Fitting a minibinder to a bacterial Rrf2 family regulator

How can a small protein grip a surface that is part helix and part loop, where oily side chains lie beside acidic groups and backbone atoms? That is the problem posed by this site on a bacterial Rrf2 family transcriptional regulator. All structures here, and all gains and losses in binding, are computed rather than measured.

Target sequence: MVLRPTHSWRADDMLTTTSEYAIRAVGFLAVYGNGELLKSGDISDSTGIPKRFLQKILNTLKNDGIIDTARGKTGGFRLARQPDDITLFEVINCFEDLNRHAHCPMGAKDCGENKGSTCPMHEQWSATRTSYMSFLRKTTFASFTEENLPFSFHH

Starting binder: SSEEDKRNMRSMITMMKRMMAQMFKKNNPKVAERATRLFSRLEERLKKAKSEMEAFRTFFKALRVFHRLKRRAEGGGGGDDDDLDLDDQ

The predicted pose of the binder on its target:
């Protein structure tokens, strides 16, 4: 029996919406949090992340040690570590398996990774993927400023 | 990353552009024209990118467009042309 593809291929989805929201939330805390506890509502309003998504994102980041919380009327969320100690890789890795992007954009499952099968983009893709992973591992949230945040918002 | 990384990503976008234009040329030439314009805009945005993050985001946007067009070709059409306008702001 030949299994048909049962879901949309998302080889172009190197980042999910959840991962992009997570980068946005952690980036906001890195630039504007100043070590203080912020309410999830204020984070949602400032970043444009829908509240229900933000709740799940902050919970996951807390469980993985990227965010601290405190309860009560003075409670909220803050980074658990300094911005220069938090990488893009570790934030994204909370929400997706970055190793799933092993195949070529042509959609061939084993393009170029198994001998005897290559596509026109194989070498360029392999180099780009390696460079992307290196970038994610090297880049910390200390690199963010008000001007280069990966989203726009107004206060 | 380096100018070499941006050059590699642009080369891949150019290849995606040619493939999609050719794929739709006969049966849906309007889609072929729109795809060519969209990938050309992404090529230029990537060339002008001021940071590695912007370059990678542009490249992965091109990947998303590429896979949407492949699905459209496989399904025989039925999506709106709005799906091809990723320059929404």
């Amino acid at each position: 029996m030949v299994l048909r593809p049962t879901h949309s291929w998302r080889a172009d989805d190197m980042l999910t919406t959840t991962s992009e929201y997570a980068i946005r939330a952690v980036g906001f805390l890195a630039v504007y949090g100043n070590g203080e506890l912020l309410k999830s509502g204020d984070i949602s309003d400032s970043t444009g992340i829908p509240k229900r998504f933000l709740q799940k994102i902050l919970n996951t980041l807390k469980n993985d040690g990227i965010i601290d919380t405190a309860r009560g009327k003075t409670g909220g969320f803050r980074l658990a570590r300094q911005p220069d100690d938090i990488t893009l890789f570790e934030v994204i890795n909370c929400f997706e398996d970055l190793n799933r992007h092993a195949h070529c954009p042509m959609g061939a499952k084993d393009c170029g990774e198994n001998k005897g099968s290559t596509c026109p983009m194989h070498e360029q893709w392999s180099a780009t993927r390696t460079s992307y992973m290196s970038f994610l591992r090297k880049t910390t949230f200390a690199s963010f400023t008000e001007e280069n945040l990966p989203f726009s918002f107004h206060h | 990353s380096s100018e070499e990384d941006k050059r590699n990503m642009r080369s891949m976008i150019t290849m995606m552009k040619r493939m999609m234009a050719q794929m739709f040329k006969k049966n849906n030439p309007k889609v072929a024209e729109r795809a060519t314009r969209l990938f050309s805009r992404l090529e230029e945005r990537l060339k002008k990118a001021k940071s590695e993050m912007e370059a990678f985001r542009t490249f992965f946007k091109a990947l998303r467009v590429f896979h949407r067009l492949k699905r459209r070709a496989e399904g025989g059409g039925g999506g709106d042309d709005d799906d091809l306008d990723l320059d929404d702001q």

The 89-residue binder meets the target through its first and third helices. Each trial makes substitutions in the parent sequence, the best design so far, and is compared with it. Substitutions come in groups, so their individual effects remain uncertain. Residues belong to the binder unless assigned to the target.

Q: Is predicted binding lower or higher after p.Met16Gln/p.Ser51Gln/p.Gly75Ser?

A: Much lower. Residue 16, in helix 1, only grazes target Met121 before and after. In the loops, Gln51 gains contact with target Asn148 and Ser75 stays unengaged. The binder shifts, and Met12 and His67 lose packing and a hydrogen bond, respectively, with target Pro105. The local contacts do not explain the shift.

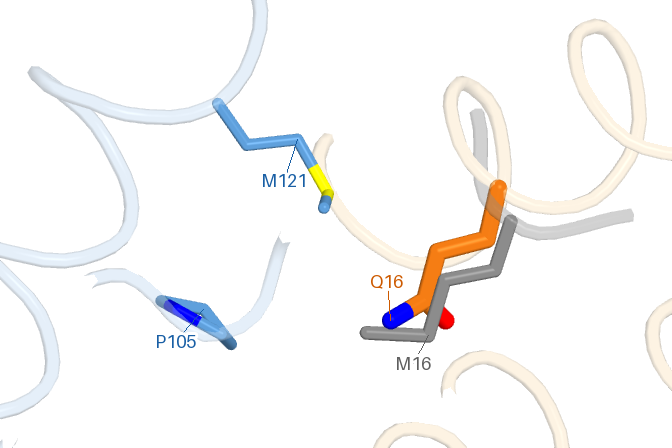
Close-up of p.Met16Gln with target Pro105 and Met121, showing the old side chain in gray, the new in orange and target residues in blue. The close-ups each come from a single predicted structure, whose polar contacts are dashed; some don't hold up in repeat predictions, and the text doesn't count them.

Q: If the binder carried p.Phe56Leu/p.Phe59Tyr/p.Phe60Glu, would predicted binding get stronger?

A: No, it would weaken sharply, with no reliable placement on the target. In the parent, these helix 3 phenylalanines cover target Met14, Trp125, Thr128, Ser131, Tyr132 and Phe135. Shrinking one and putting a charge on this largely oily surface are plausible causes.

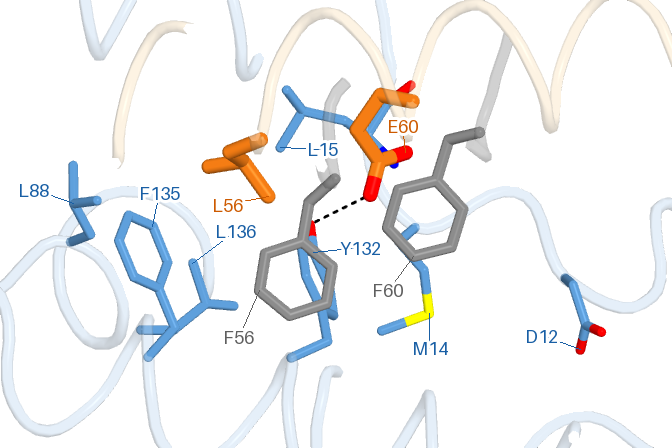
Close-up of p.Phe60Glu/p.Phe56Leu with target Met14, Leu15, Tyr132 and Phe135.

Q: Is the p.Glu52Asp/p.Phe56Gln/p.Leu63Phe variant a stronger predicted binder than the parent sequence?

A: No, far weaker, and its position is again uncertain. In the parent, Glu52 and Phe56 lean on target Phe135, and Leu63 on target Pro105 and Trp125. A polar amide probably replaces the Phe56 ring poorly.

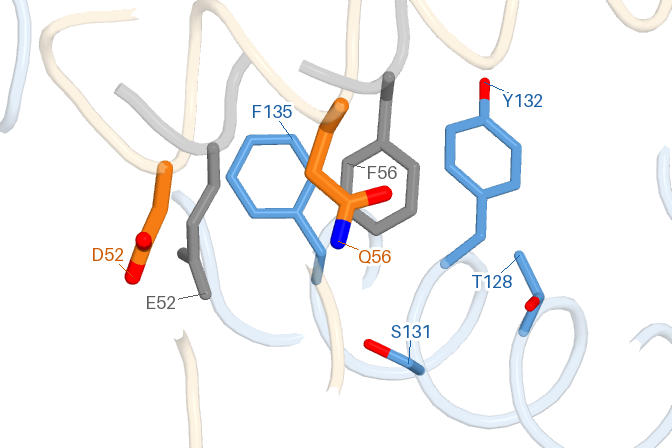
Close-up of p.Phe56Gln/p.Glu52Asp with target Ser131, Tyr132 and Phe135.

Q: How does p.Ser1Pro/p.Met12Phe/p.Phe60Tyr rate for predicted binding: helps, hurts or neutral?

A: It hurts badly. Residue 1 stays off the interface, and Phe12 keeps the methionine's partners. Tyr60 trades target Trp125 for Leu15, the binder moves, and Ser11 loses its hydrogen bond to target Gln124. The rigid ring at 12 or the hydroxyl at 60 may fit poorly.

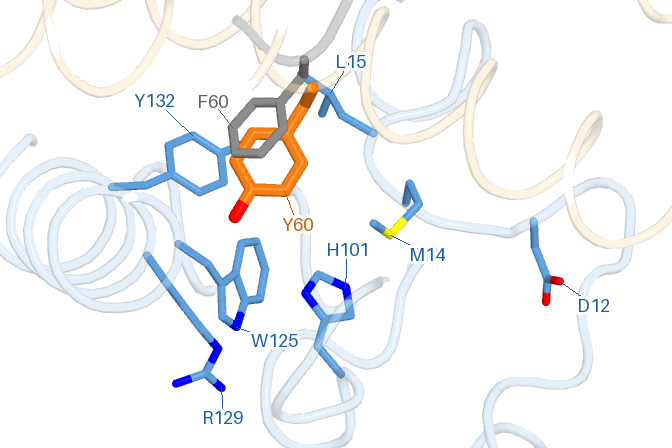
Close-up of p.Phe60Tyr with target Met14, Leu15, Trp125 and Tyr132.

Q: A basic question, but what does p.Phe59Tyr/p.Phe60Met/p.Phe66Trp do to predicted affinity?

A: It reduces it. Tyr59 keeps target Thr128 but loses Trp125, while Met60 exchanges target Met14, Trp125 and Tyr132 for Leu15 alone. Further along helix 3, Trp66 adds a hydrogen bond to the backbone of target Pro105, apparently too little to offset the lost aromatic packing.

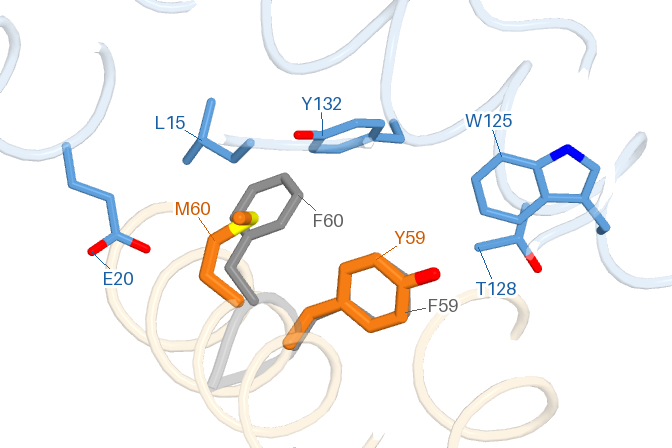
Close-up of p.Phe60Met/p.Phe59Tyr with target Leu15, Trp125, Thr128 and Tyr132, the old binder overlaid on the new pose.

Q: Is modelled binding lower or higher after p.Leu63Ser/p.Lys70Ile?

A: Far lower. Little Ser63 hardly reaches target Pro105 and Trp125, against which leucine rests. Ile70 touches target Met106, but its hydrocarbon side chain cannot replace lysine's hydrogen bond to that backbone. His67 also loses its bond to target Pro105, suggesting a looser hold on this loop.

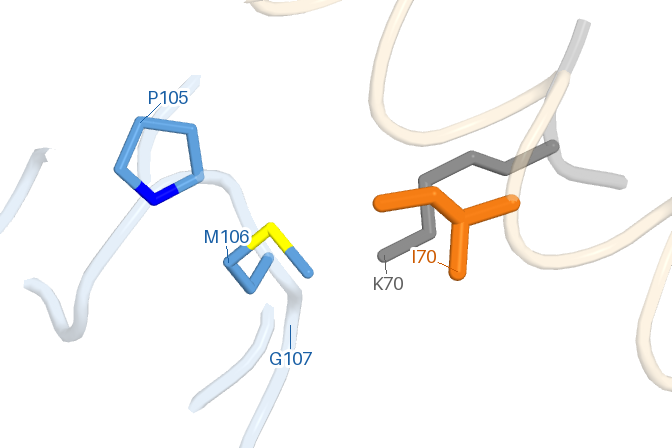
Close-up of p.Lys70Ile with target Pro105, Met106 and Gly107.

Q: Would p.Lys48Asn/p.Met53Phe be expected to strengthen binding?

A: No, it would weaken it. Residue 48, in helix 2, has no lasting target contact either way. In helix 3, Phe53 keeps target Leu88, Phe135 and Phe144 and adds Ile23 and Pro150. However, Met9 loses target Thr128, Ser11 loses target Gln124 and Phe56 loses target Ser131, which may outweigh the gains.

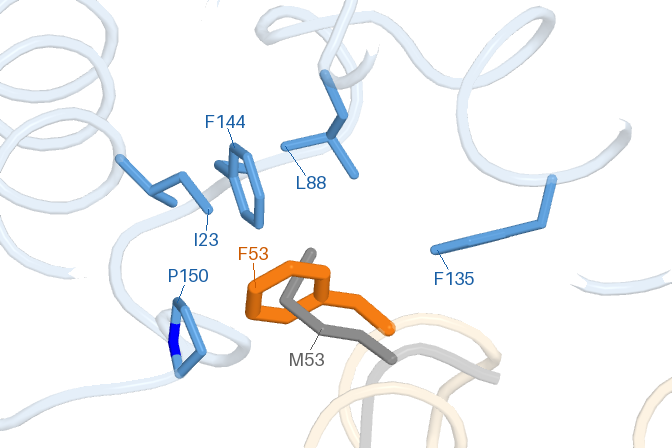
Close-up of p.Met53Phe with target Ile23, Leu88, Phe135, Phe144 and Pro150.

Q: Is p.Phe56Ile/p.Phe60Tyr predicted to bind more strongly than the parent sequence?

A: No, much more weakly, and no dependable complex emerges. Both parent rings lie against target Tyr132. Branched isoleucine cannot copy a flat aromatic face and tyrosine adds a polar group, so either could disturb the fit.

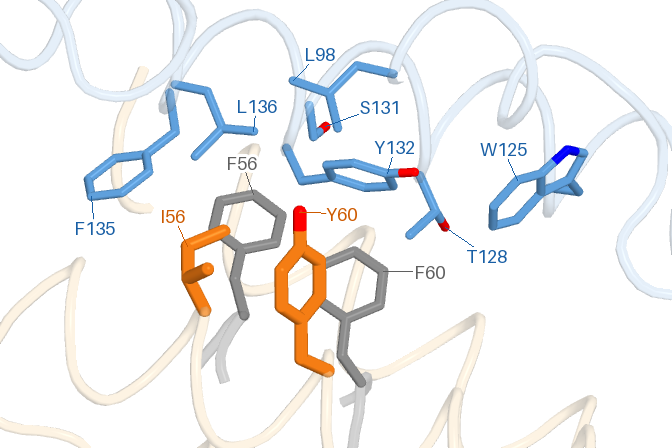
Close-up of p.Phe60Tyr/p.Phe56Ile with target Trp125, Tyr132 and Phe135.

Q: Is p.Phe56Met/p.Arg57Tyr predicted to help, hurt or be neutral?

A: It hurts greatly. The binder shifts, and Met56 keeps target Phe135 and gains Leu136 but leaves Ser131 and Tyr132. Uncharged Tyr57 rests on target Pro150, giving up arginine's salt bridge to target Glu20. Both losses may matter.

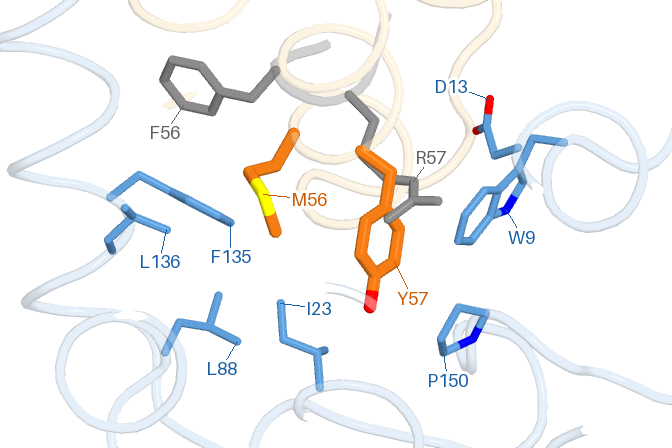
Close-up of p.Phe56Met/p.Arg57Tyr with target Phe135, Leu136 and Pro150.

Q: Simply put, what does p.Met15Tyr/p.His67Gln do to computed affinity?

A: It raises it, and this variant becomes the parent sequence. In helix 1, Tyr15 keeps target Pro120 and Met121 and adds Met106, which Met12 and Met16 now also reach, though Met19 lets go. Gln67 only brushes target Pro105, losing histidine's backbone bond there and its contact with target Asp12. The broad tyrosine ring seems the likelier source of the gain.

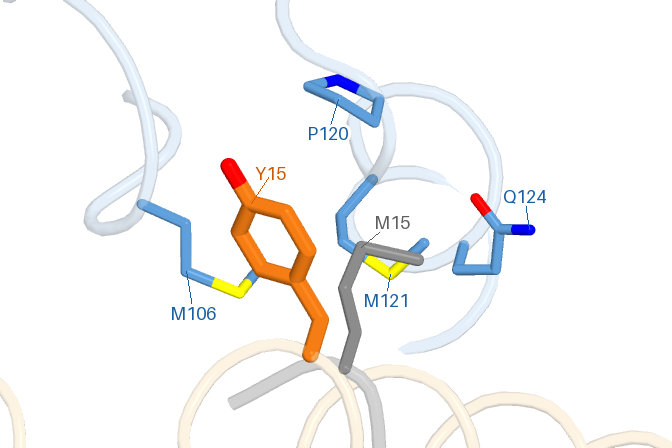
Close-up of p.Met15Tyr with target Met106, Pro120 and Met121.

Q: Is predicted binding lower or higher after p.Phe66Tyr/p.Arg71Trp?

A: Higher, and both substitutions carry forward. Tyr66 preserves the packing against target Met106 and adds a hydrogen bond to its backbone, a plausible benefit of the hydroxyl. Residue 71, late in helix 3, makes no consistent contact in either form here, while Gln67 picks up target Trp9.

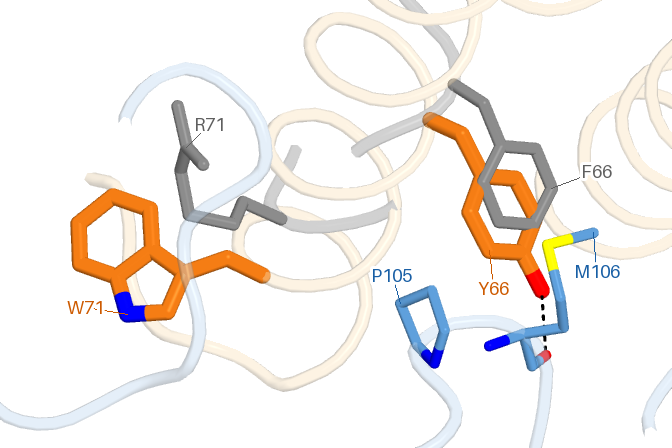
Close-up of p.Phe66Tyr/p.Arg71Trp with target Pro105 and Met106.

Q: If the binder carried p.Met9Ile/p.Met53Phe/p.Gly78Pro, would modelled binding get stronger?

A: Yes, and this becomes the parent sequence. Ile9 keeps methionine's contact with target Thr128, and Pro78 sits in a loop without a partner. Phe53 adds target Pro150 to Leu15 and Phe135. Arg64 gains a salt bridge to target Asp13, although Phe60 loses target Trp125. Phe53 appeared earlier in a losing variant, so its value may depend on the surrounding sequence.

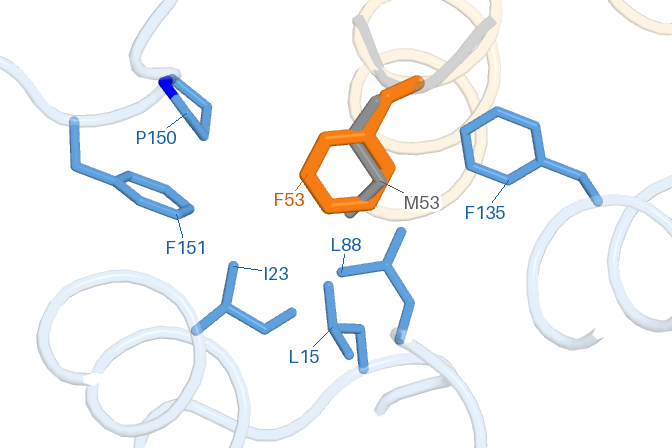
Close-up of p.Met53Phe with target Leu15, Phe135 and Pro150.

Q: Is the p.Met12Leu/p.Glu52Lys variant a stronger predicted binder than the parent sequence?

A: No, weaker. Leu12 retains target Met106, Met121, Gln124 and Trp125 but misses Thr128, perhaps lacking methionine's flexible reach. Lys52 still leans on target Phe135, so its contacts reveal no cost of reversing the charge.

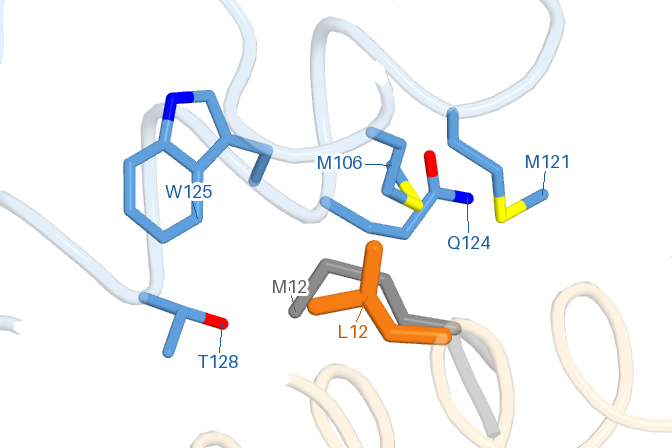
Close-up of p.Met12Leu with target Met106, Met121, Gln124, Trp125 and Thr128.

Q: How does p.Arg57Tyr/p.Tyr66Trp/p.Trp71Val rate for predicted binding?

A: It hurts severely. Tyr57 again forfeits the salt bridge to target Glu20, although Arg64 takes it up as the binder shifts. Trp66 bonds to the backbone of target Pro105 instead of Met106. Val71 loses the contact with target Trp9 that Trp71 makes in this parent. Any of these changes could contribute.

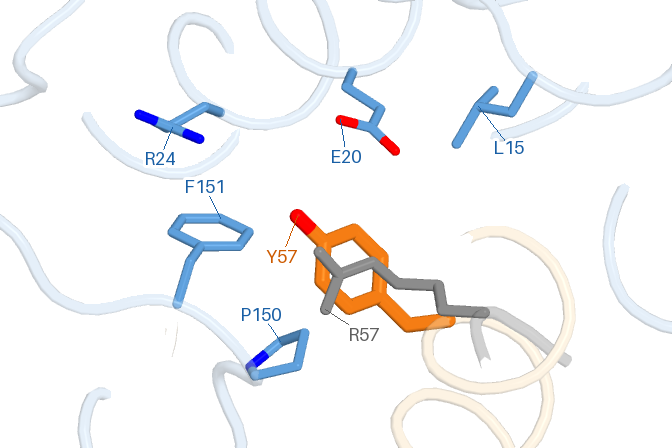
Close-up of p.Arg57Tyr with target Glu20, Pro150 and Phe151.

Q: What is p.Asn8Asp/p.Leu63Thr expected to do to affinity?

A: It reduces it. Asn8, in helix 1, rests against target Gln124, whereas charged Asp8 only skims the target. Thr63 still touches target Pro105 but offers less oily surface than leucine. Ile9 loses target Thr128 and Tyr66 loses its backbone bond, suggesting a poorer fit along both helices.

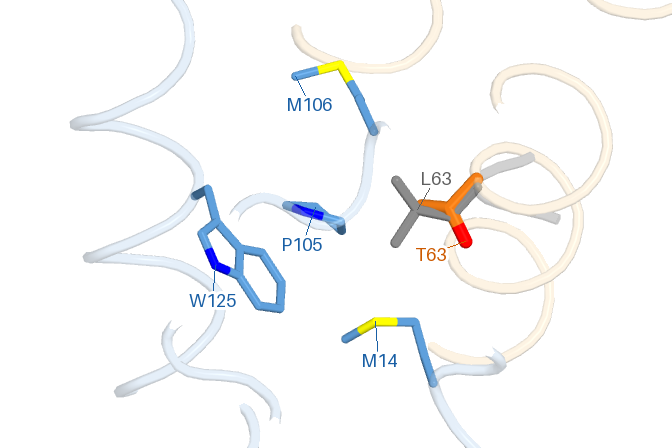
Close-up of p.Asn8Asp/p.Leu63Thr's substitution at position 63, with target Met14, Pro105, Met106 and Trp125.

The best design overall carries p.Met9Ile/p.Met15Tyr/p.Met53Phe/p.Phe66Tyr/p.His67Gln/p.Arg71Trp/p.Gly78Pro. It is predicted to bind far better than the start, with a confidently modelled interface.

Final sequence: SSEEDKRNIRSMITYMKRMMAQMFKKNNPKVAERATRLFSRLEERLKKAKSEFEAFRTFFKALRVYQRLKWRAEGGGPGDDDDLDLDDQ

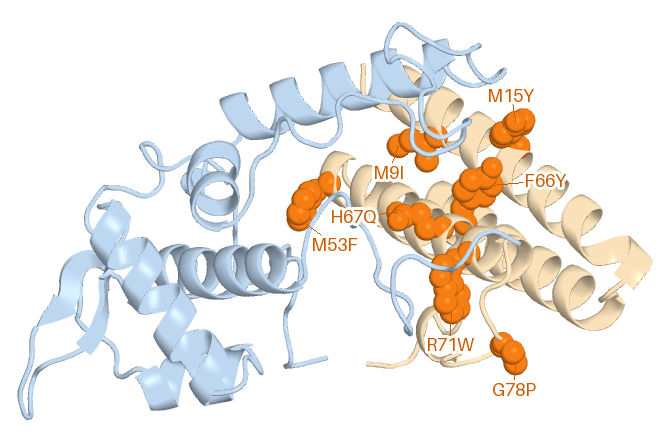
The whole final complex, with the target pale blue, the binder pale orange and side chains that differ from the start as orange spheres.

The predictions favor a hydrophobic core on helix 3: phenylalanines at 56, 59 and 60 covering the target helix from Trp125 to Phe135, and Leu63 against target Pro105. Phe53 can extend this core in a suitable background. On helix 1, they favor flexible Met12 and aromatic Tyr15 around target Met106 and Met121, with nonpolar Ile9 on target Thr128.

Around the core, they favor Arg57 and Arg64 opposite target Glu20 and Asp13, Tyr66 bonding to the backbone of target Met106, and Gln67 and Trp71 beside target Trp9. Though no substitution was tested alone, they argue against replacing the three central phenylalanines, even with tyrosine at 59 or 60, putting small polar residues at 63, or trading away the charge at 57.